# Nanobody swaps against a Dictyobacter bL12 domain protein

The target is the large ribosomal subunit protein bL12 C-terminal domain-containing protein from Dictyobacter.

Target sequence: MHIFGGFKNRSQQWEPEKPSFTSLQEEIVWDLTYKGKIFAIKTYRVRTGVGLREAKQAVESIERELKAAANPYMDTDKLQSMVQAGQKLQAIKYYREMTGVGLKEAKEAVDWLGASLCNR

Starting nanobody, numbered sequentially: QVQLVESVGGLVQPGDSLRLSCAASGPDFDLYIFAWFRQVPGKEREFVSHIARFDWTNYADSVEGRFTISRDSAKRTVYLQMNTLAPEDTAAYYCAAVHIFGGPEGYREENLSWGQGTLVTVSS

The two are predicted to dock like this:
């Protein structure tokens, strides 16, 4: 038994039909959910034109952001405020305290958050 | 990992509505696909509906238009609103979940978390 039971769409696949997305991040999350990480990386490359290494890093950063946002002990407003105030080292320390991840992973997450906030 | 507890089901009459809930404990609520399954005694467990992040949903043909799956991230709860119930909807209802980071290959039965099930009886 699969989480979708025996359900298949008209193309004999188990995922639902993919909707139209304006947001790249939403589309990547859909692909991570229904198609898998390799497919999500391919979508990112198609939408942005970047190389494989850069696309893989971006998708992995999206995964880390999703995990942090899902953490009930993480105050995401506090983390965003630290990043916006240029307090990168403090944000990295906080992220590590709340998640338990290593320094490299925390730096990548904070850098991604900073880049995402600059796009607004 | 995630632990799932369904609400108490019930005995209702044809045409009635009933809402089931499934409390999900543990981290990463927004990173799970949640599903409802049901099992009529003596039959195979069958898919009813699923929901993922951003309320992406699908339904079995037999319940589409009558049942609605939803979720509340703040309450960490998944719901199944069952309208226009008929005797053929009588079953044990199960909440199930799987973490999306395993990808579709990981969505097989051995990786699913299951609730204990709750009985819904629709009688004459």
């Amino acid at each position: 038994m699969h989480i979708f039971g025996g359900f298949k769409n008209r193309s004999q696949q188990w995922e639902p039909e993919k909707p139209s997305f304006t947001s790249l991040q939403e589309e990547i999350v859909w692909d991570l959910t229904y198609k898998g990480k390799i497919f999500a990386i391919k979508t990112y490359r198609v939408r942005t034109g970047v190389g494989l290494r850069e696309a893989k890093q971006a998708v992995e950063s999206i995964e880390r952001e999703l995990k942090a946002a899902a953490n009930p002990y993480m105050d995401t407003d506090k983390l965003q405020s630290m990043v916006q105030a240029g307090q990168k080292l403090q944000a990295i320390k906080y992220y590590r305290e709340m998640t338990g991840v290593g320094l490299k992973e925390a730096k990548e997450a904070v850098d991604w958050l900073g880049a995402s906030l600059c796009n607004r | 990992q995630v632990q799932l507890v369904e609400s108490v089901g019930g005995l209702v009459q044809p045409g009635d509505s009933l809402r089931l809930s499934c409390a999900a404990s543990g981290p990463d609520f927004d990173l799970y696909i949640f599903a409802w399954f049901r099992q009529v005694p003596g039959k195979e467990r069958e898919f009813v509906s699923h929901i993922a992040r951003f309320d992406w949903t699908n339904y079995a043909d037999s319940v589409e238009g009558r049942f609605t799956i939803s979720r509340d991230s703040a309450k960490r709860t998944v719901y199944l609103q069952m309208n226009t119930l008929a005797p053929e909807d009588t079953a044990a209802y199960y909440c199930a979940a799987v973490h999306i980071f395993g990808g579709p290959e990981g969505y097989r039965e051995e990786n699913l978390s299951w609730g204990q099930g709750t009985l819904v009886t629709v009688s004459s």

All structures and outcomes here are computed predictions, untested by experiment.

## CDR3 and the target's N-terminus

Do the binder swaps W56F, N58Y, F101L and Y107P compromise binding? W56 touches target F21, V29, W30 and Y34, N58 grazes P16, F101 meets E63 and K67, and Y107 pairs backbones with I3.

Prediction: Yes, so the starting design remains the parent sequence, the best so far. The pose shifts. Y58 reaches target W14, but F56 and L101 cover less surface, and proline lacks the amide hydrogen for backbone pairing.

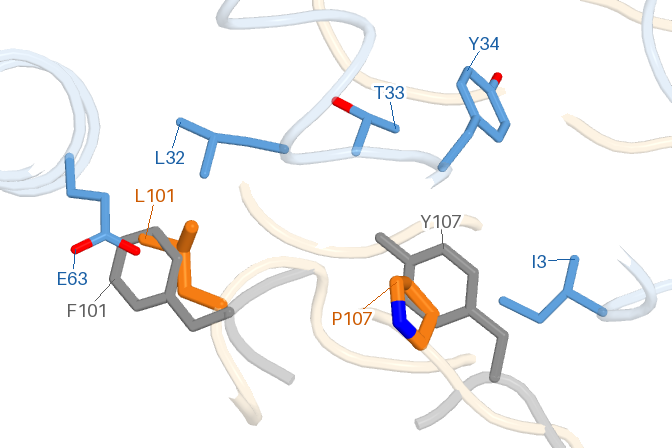
Y107P and F101L near target I3, T33 and E63, with old side chains gray (overlaid on the new pose), new ones orange and target residues blue. Only one of the repeated predictions is pictured each time, with dashes for its possible hydrogen bonds; the text goes by what most predictions agree on, which may be fewer bonds.

What is the expected binding outcome of I100Q, P104R and Y107F? I100 touches target T33, P104 lies against Y34 through G36, and Y107 hydrogen-bonds to T33's backbone.

Prediction: Probably diminished binding. No reliable pose emerges. Losing tyrosine's hydroxyl and proline's rigidity may loosen CDR3 in this setting.

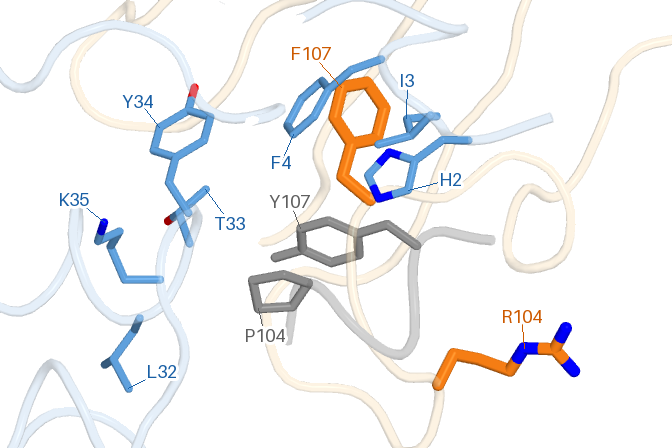
Y107F and P104R, overlaid on the parent's pose, near target I3, T33 and K35.

Is complex formation favoured or disfavoured by I33L, N58Y and L112Y? Binder I33 contacts target I3, F4 and T33, N58 grazes P16, and L112 touches I3.

Prediction: Disfavoured. Y58 gains target W14 and Y34, and Y112 bonds to I3's backbone. However, L33 loses I3 and the framework loses M1, perhaps outweighing those gains.

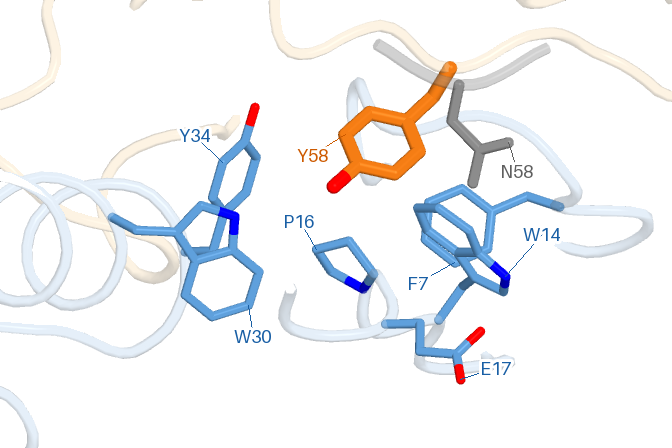
N58Y near target W14, P16 and Y34.

## CDR1 and CDR2 against the helices

Do D28R, L31M, R53K and F54R compromise binding? L31 rests on target L66, K67 and A70, with D28 barely reaching the last two. R53 touches L66, and F54 covers E26 and V29.

Prediction: Yes, severely. The variant has no dependable pose. Arginine may suit neither nonpolar target V29 nor positively charged K67.

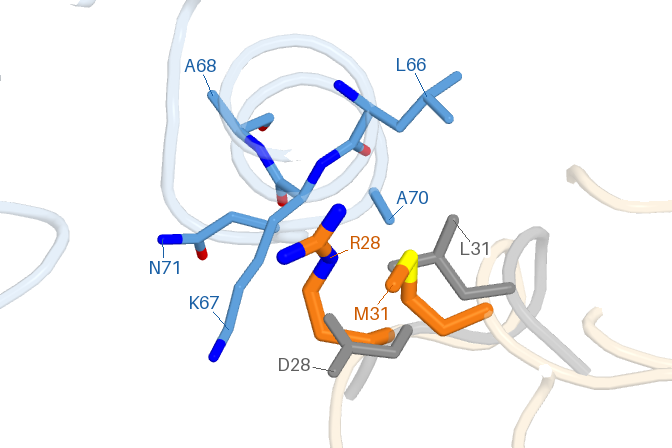
L31M and D28R, overlaid on the parent's pose, near target L66, K67 and A70.

What binding outcome is expected from L31E, R53Y and F54M? The old residues cover the same helical patch, including target V29, L66 and A70.

Prediction: Probably much diminished binding. Again the placement is uncertain. Glutamate puts charge against a largely nonpolar surface, though the accompanying swaps may also matter.

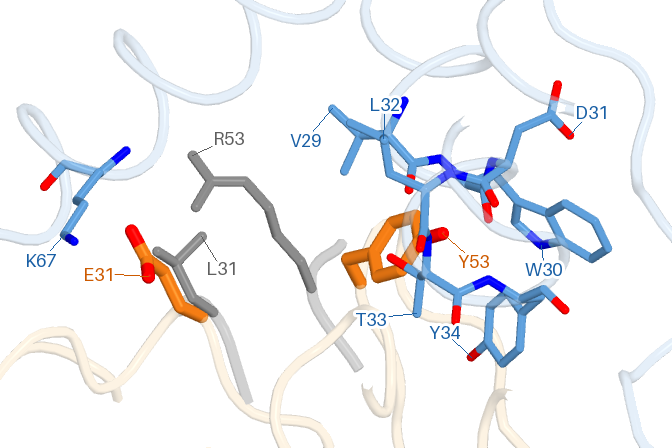
R53Y and L31E, overlaid on the parent's pose, near target V29, T33 and K67.

Is complex formation favoured or disfavoured by R53I and A97S? R53 leans on target L66, while A97 only brushes I3.

Prediction: Favoured, and this variant becomes the parent sequence. I53 touches both target V29 and L66, binder W56 gains E26, and S97 stays marginal. Isoleucine plausibly suits this hydrophobic patch, although neither swap is tested alone.

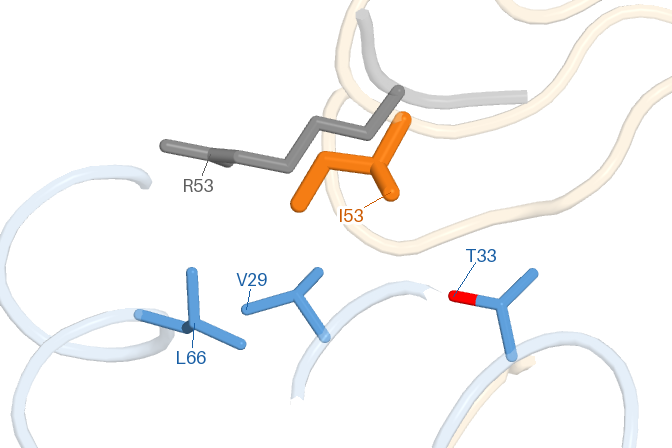
R53I near target V29, T33 and L66.

## The loops around target T33 and its neighbours

Do I100E, Y107K, R108I and E109L compromise binding? I100 touches target T33, R108 skims M1 and H2, and Y107 and E109 pair backbones with I3 and M1 respectively.

Prediction: Yes. In a shifted pose, I108 and L109 find target W14, but E100 and K107 have no lasting partners. Binder I33 also loses I3 and F4, suggesting a weaker hold on the N-terminus.

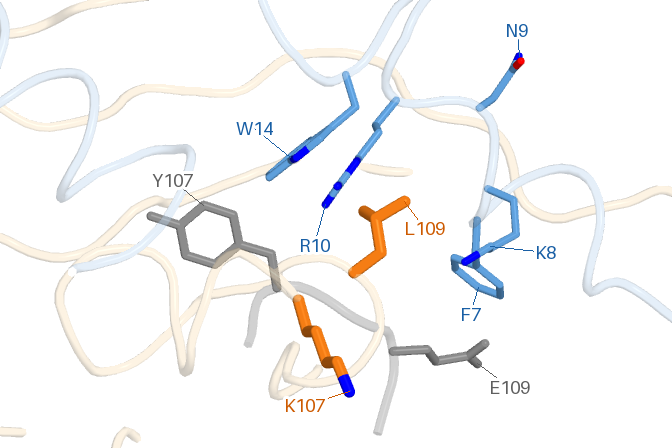
Y107K and E109L near target F7 and W14, with the old binder overlaid on the new pose.

What is the expected binding outcome of H50V, A52V and I53G? H50 touches target F4 and P16 and hydrogen-bonds to Y34. A52 grazes T33 and Y34, and I53 covers V29 and L66.

Prediction: Probably much diminished binding. No convincing pose appears. Valine cannot supply histidine's hydrogen bond, and glycine removes a hydrophobic side chain, so either loss could contribute.

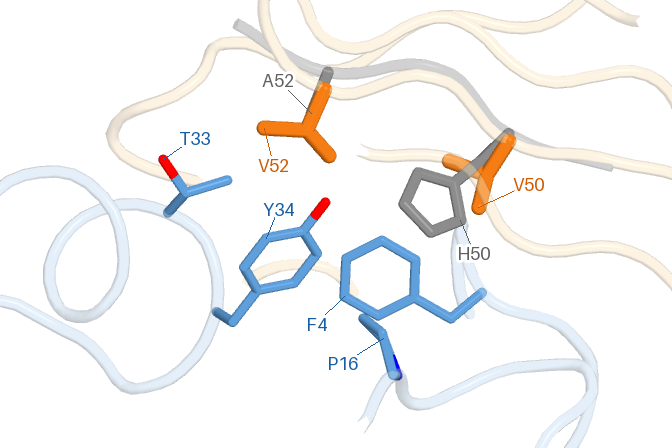
H50V and A52V, overlaid on the parent's pose, near target F4, P16 and Y34.

Is complex formation favoured or disfavoured by L31T and E109S? L31 spans target L66, K67 and A70, while E109 hydrogen-bonds to M1.

Prediction: Disfavoured. T31 retains only target A70, S109 has no steady partner, and binder I53 loses V29. The shorter side chains probably loosen two separate parts of the interface.

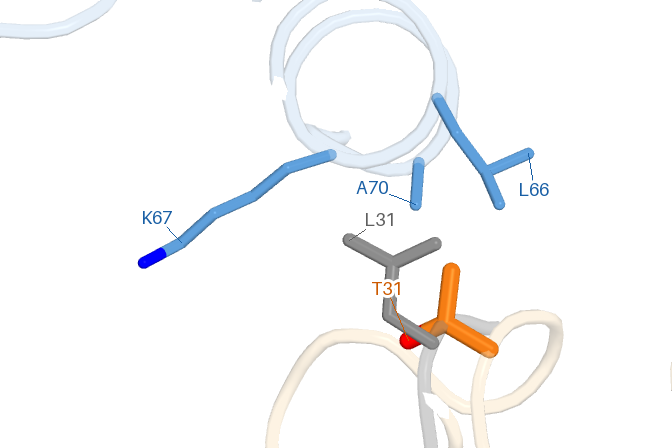
L31T near target L66, K67 and A70.

Do D28E, L31D and I53T compromise binding? D28 skims target K67 and A70, L31 sits against both and L66, and I53 bridges V29 and L66.

Prediction: Yes, severely. The variant finds no reliable pose. Replacing two hydrophobic residues with polar ones probably leaves the helical patch poorly matched.

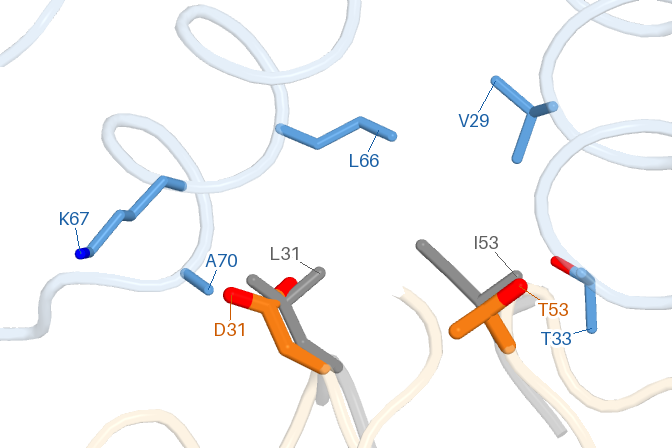
L31D and I53T, overlaid on the parent's pose, near target V29, L66 and A70.

## The CDR3 tip and target L32 through K35

What is the expected binding outcome of N58K, I100Q, P104R and Y107F? N58 grazes target W14 and P16, I100 touches T33, P104 lies along Y34 through G36, and Y107 holds H2 through F4 and T33.

Prediction: Probably improved binding, making this the parent sequence. The pose shifts, with binder I33, A35, F37 and F107 now surrounding target W14. K58 bonds to the backbone of target Q12 and E15, and Q100 to T33. R104 forms a salt bridge with E15 and pairs backbones with Y34 and K35, despite K35's like charge.

The same three CDR3 swaps fared worse earlier without N58K, R53I and A97S, so their value appears to depend on context. Lysine's long reach may help secure the new arrangement.

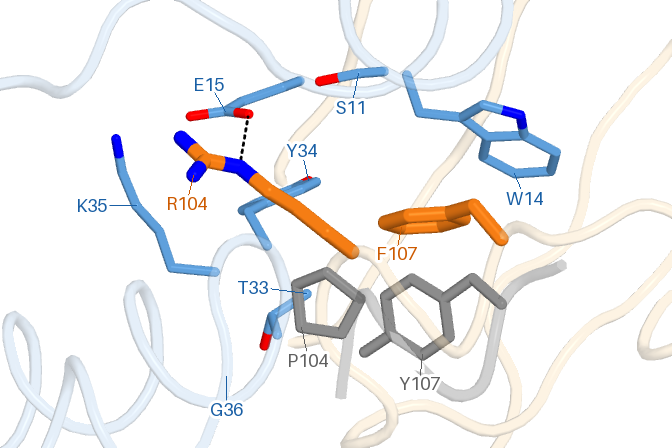
P104R and Y107F near target W14, E15, Y34 and K35.

Is complex formation favoured or disfavoured by G102A, R104N, F107I and R108E? G102 brushes target L32, R104 pairs with E15, F107 touches W14 and Y34, and R108 has no regular partner.

Prediction: Disfavoured. I107 keeps both contacts, while A102 and E108 hold nothing steadily. N104 moves to target K37 and I38. The lost salt bridge and binder G103's lost bond to L32 may explain the decline.

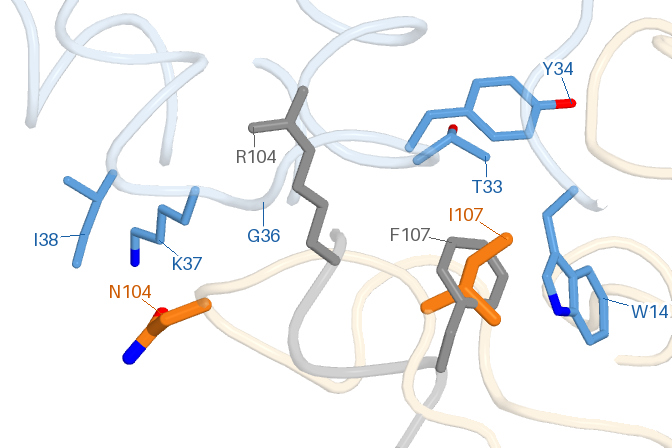
R104N and F107I near target W14, Y34 and K37, with the old binder overlaid on the new pose.

Do V98L, Q100H, F101D and G103N compromise binding? V98 touches target W14, Q100 bonds to T33, F101 spans L32, E63, L66 and K67, and G103 pairs backbones with L32 and T33.

Prediction: Yes, severely. The pose shifts. H100 touches target L32 and T33, but L98 and N103 disengage and D101 barely reaches E63. Aspartate probably cannot replace the ring's broad coverage, especially beside another acid.

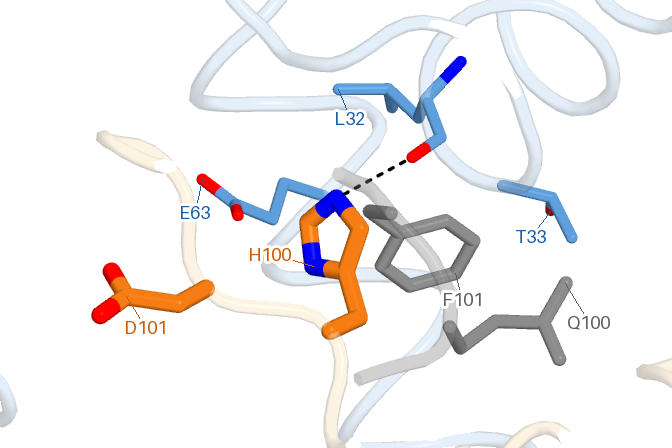
F101D and Q100H near target L32, T33 and E63, with the old binder overlaid on the new pose.

## The helical patch and the surface around target W14

What binding outcome is expected from D28S, F54Y and V98A? D28 skims target A70 through P72, F54 rests on V29, and V98 touches W14.

Prediction: Probably improved binding, and the variant becomes the parent sequence. Y54 keeps target V29, A98 keeps W14, and S28 just brushes A70. These nearly unchanged contacts do not explain the gain.

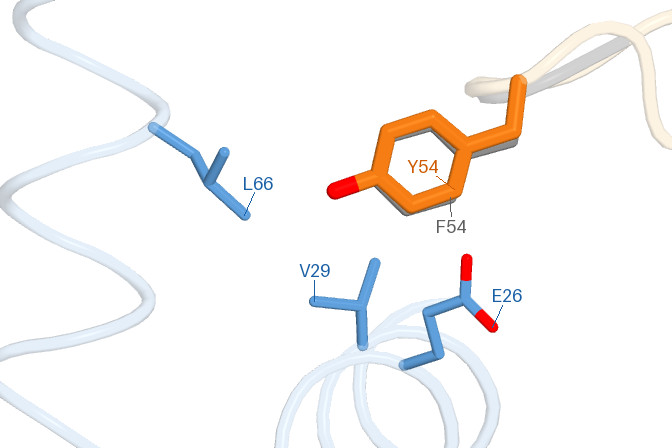
F54Y near target E26, V29 and L66.

Is complex formation favoured or disfavoured by L31V, F101V, F107I and L112F? L31 touches target K67 and A70, F101 spans L32, E63, L66 and K67, F107 covers S11, W14 and Y34, and L112 meets W14.

Prediction: Strongly disfavoured. In a shifted pose, V31 moves toward target A69 and F112 keeps W14. V101 only grazes L32 and K67, and I107 loses S11 and Y34 while bonding to T33's backbone. Hydrophobicity alone seems insufficient without the rings' breadth.

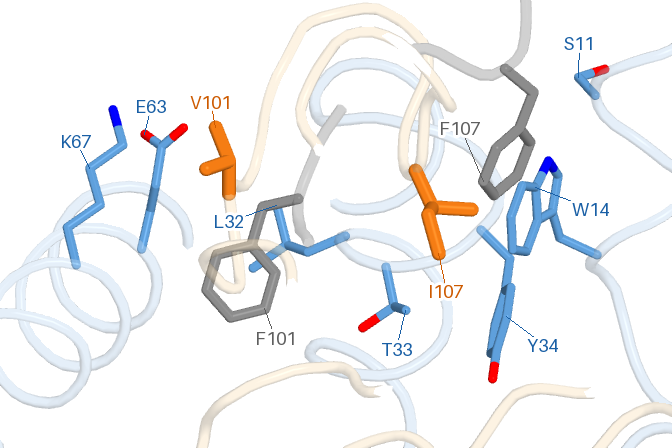
F101V and F107I near target W14, L32, Y34 and K67.

Do I33G, T57I and G103P compromise binding? Binder I33 touches target W14, T57 brushes P16, and G103 bonds to the backbone of L32 and T33.

Prediction: Yes, severely. The pose shifts and none of the new residues holds a steady contact. Glycine probably leaves a gap beside target W14, while proline restricts the loop and cannot donate a backbone hydrogen bond.

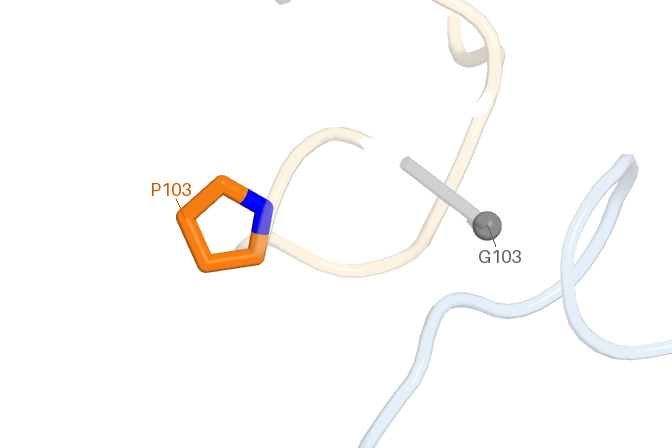
G103P, with the old binder overlaid on the new pose and no target residue close enough to draw.

What is the expected binding outcome of L31Q, I53P and R104Y? L31 touches target K67 and A70, I53 meets V29, and R104 engages S11, E15 and K35.

Prediction: Probably much diminished binding. Q31 preserves its contacts, but P53 disengages and Y104 keeps only target S11. The salt bridge and binder G103's backbone bonds disappear, suggesting that the CDR3 tip loses its anchoring.

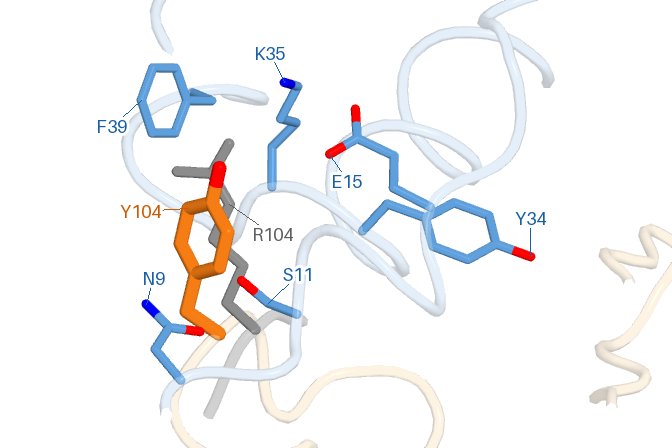
R104Y near target S11, E15 and K35.

Is complex formation favoured or disfavoured by I33P, G103L and R104K? Binder I33 rests on target W14, G103 bonds to L32 and T33, and R104 pairs with E15.

Prediction: Strongly disfavoured. No dependable pose emerges. Lysine preserves the charge, but proline may disturb the surface around target W14 and leucine may crowd the loop tip.

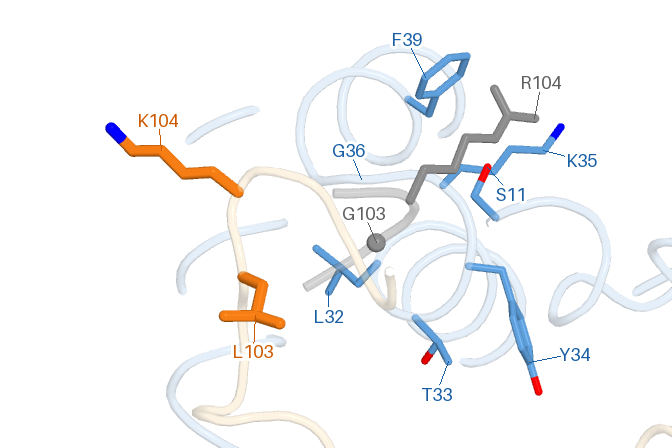
R104K and G103L, overlaid on the parent's pose, near target L32, T33 and K35.

## What the target wants

The best design carries D28S, R53I, F54Y, N58K, A97S, V98A, I100Q, P104R and Y107F. It is predicted to bind far better than the start, with a confidently modelled interface.

Final sequence: QVQLVESVGGLVQPGDSLRLSCAASGPSFDLYIFAWFRQVPGKEREFVSHIAIYDWTKYADSVEGRFTISRDSAKRTVYLQMNTLAPEDTAAYYCASAHQFGGREGFREENLSWGQGTLVTVSS

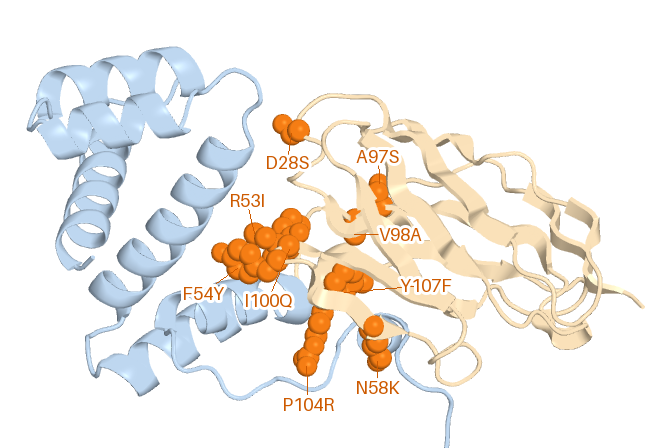
The final complex, with the target pale blue, the binder pale orange and side chains that differ from the start as orange spheres.

The predictions favour enclosing target W14 with nonpolar binder residues I33, A35, F37, F47, A98, F107 and L112. On the helices, they favour leucine at binder position 31 against target K67 and A70, isoleucine at 53 and an aromatic at 54 against V29, and broad rings at 56 and 101.

Polar contacts complete the modelled interface: binder H50 with target Y34, K58 with the Q12, Q13 and E15 backbone, Q100 with T33, R104 with E15, and E44 with R10. Glycine at binder position 103 appears suited to backbone pairing with target L32 and T33.

The predictions argue against polar or shorter residues at binder position 31, removing the rings at 101 and 107, replacing G103, and losing the salt bridge at 104. Because every variant combines swaps, these preferences remain inferences.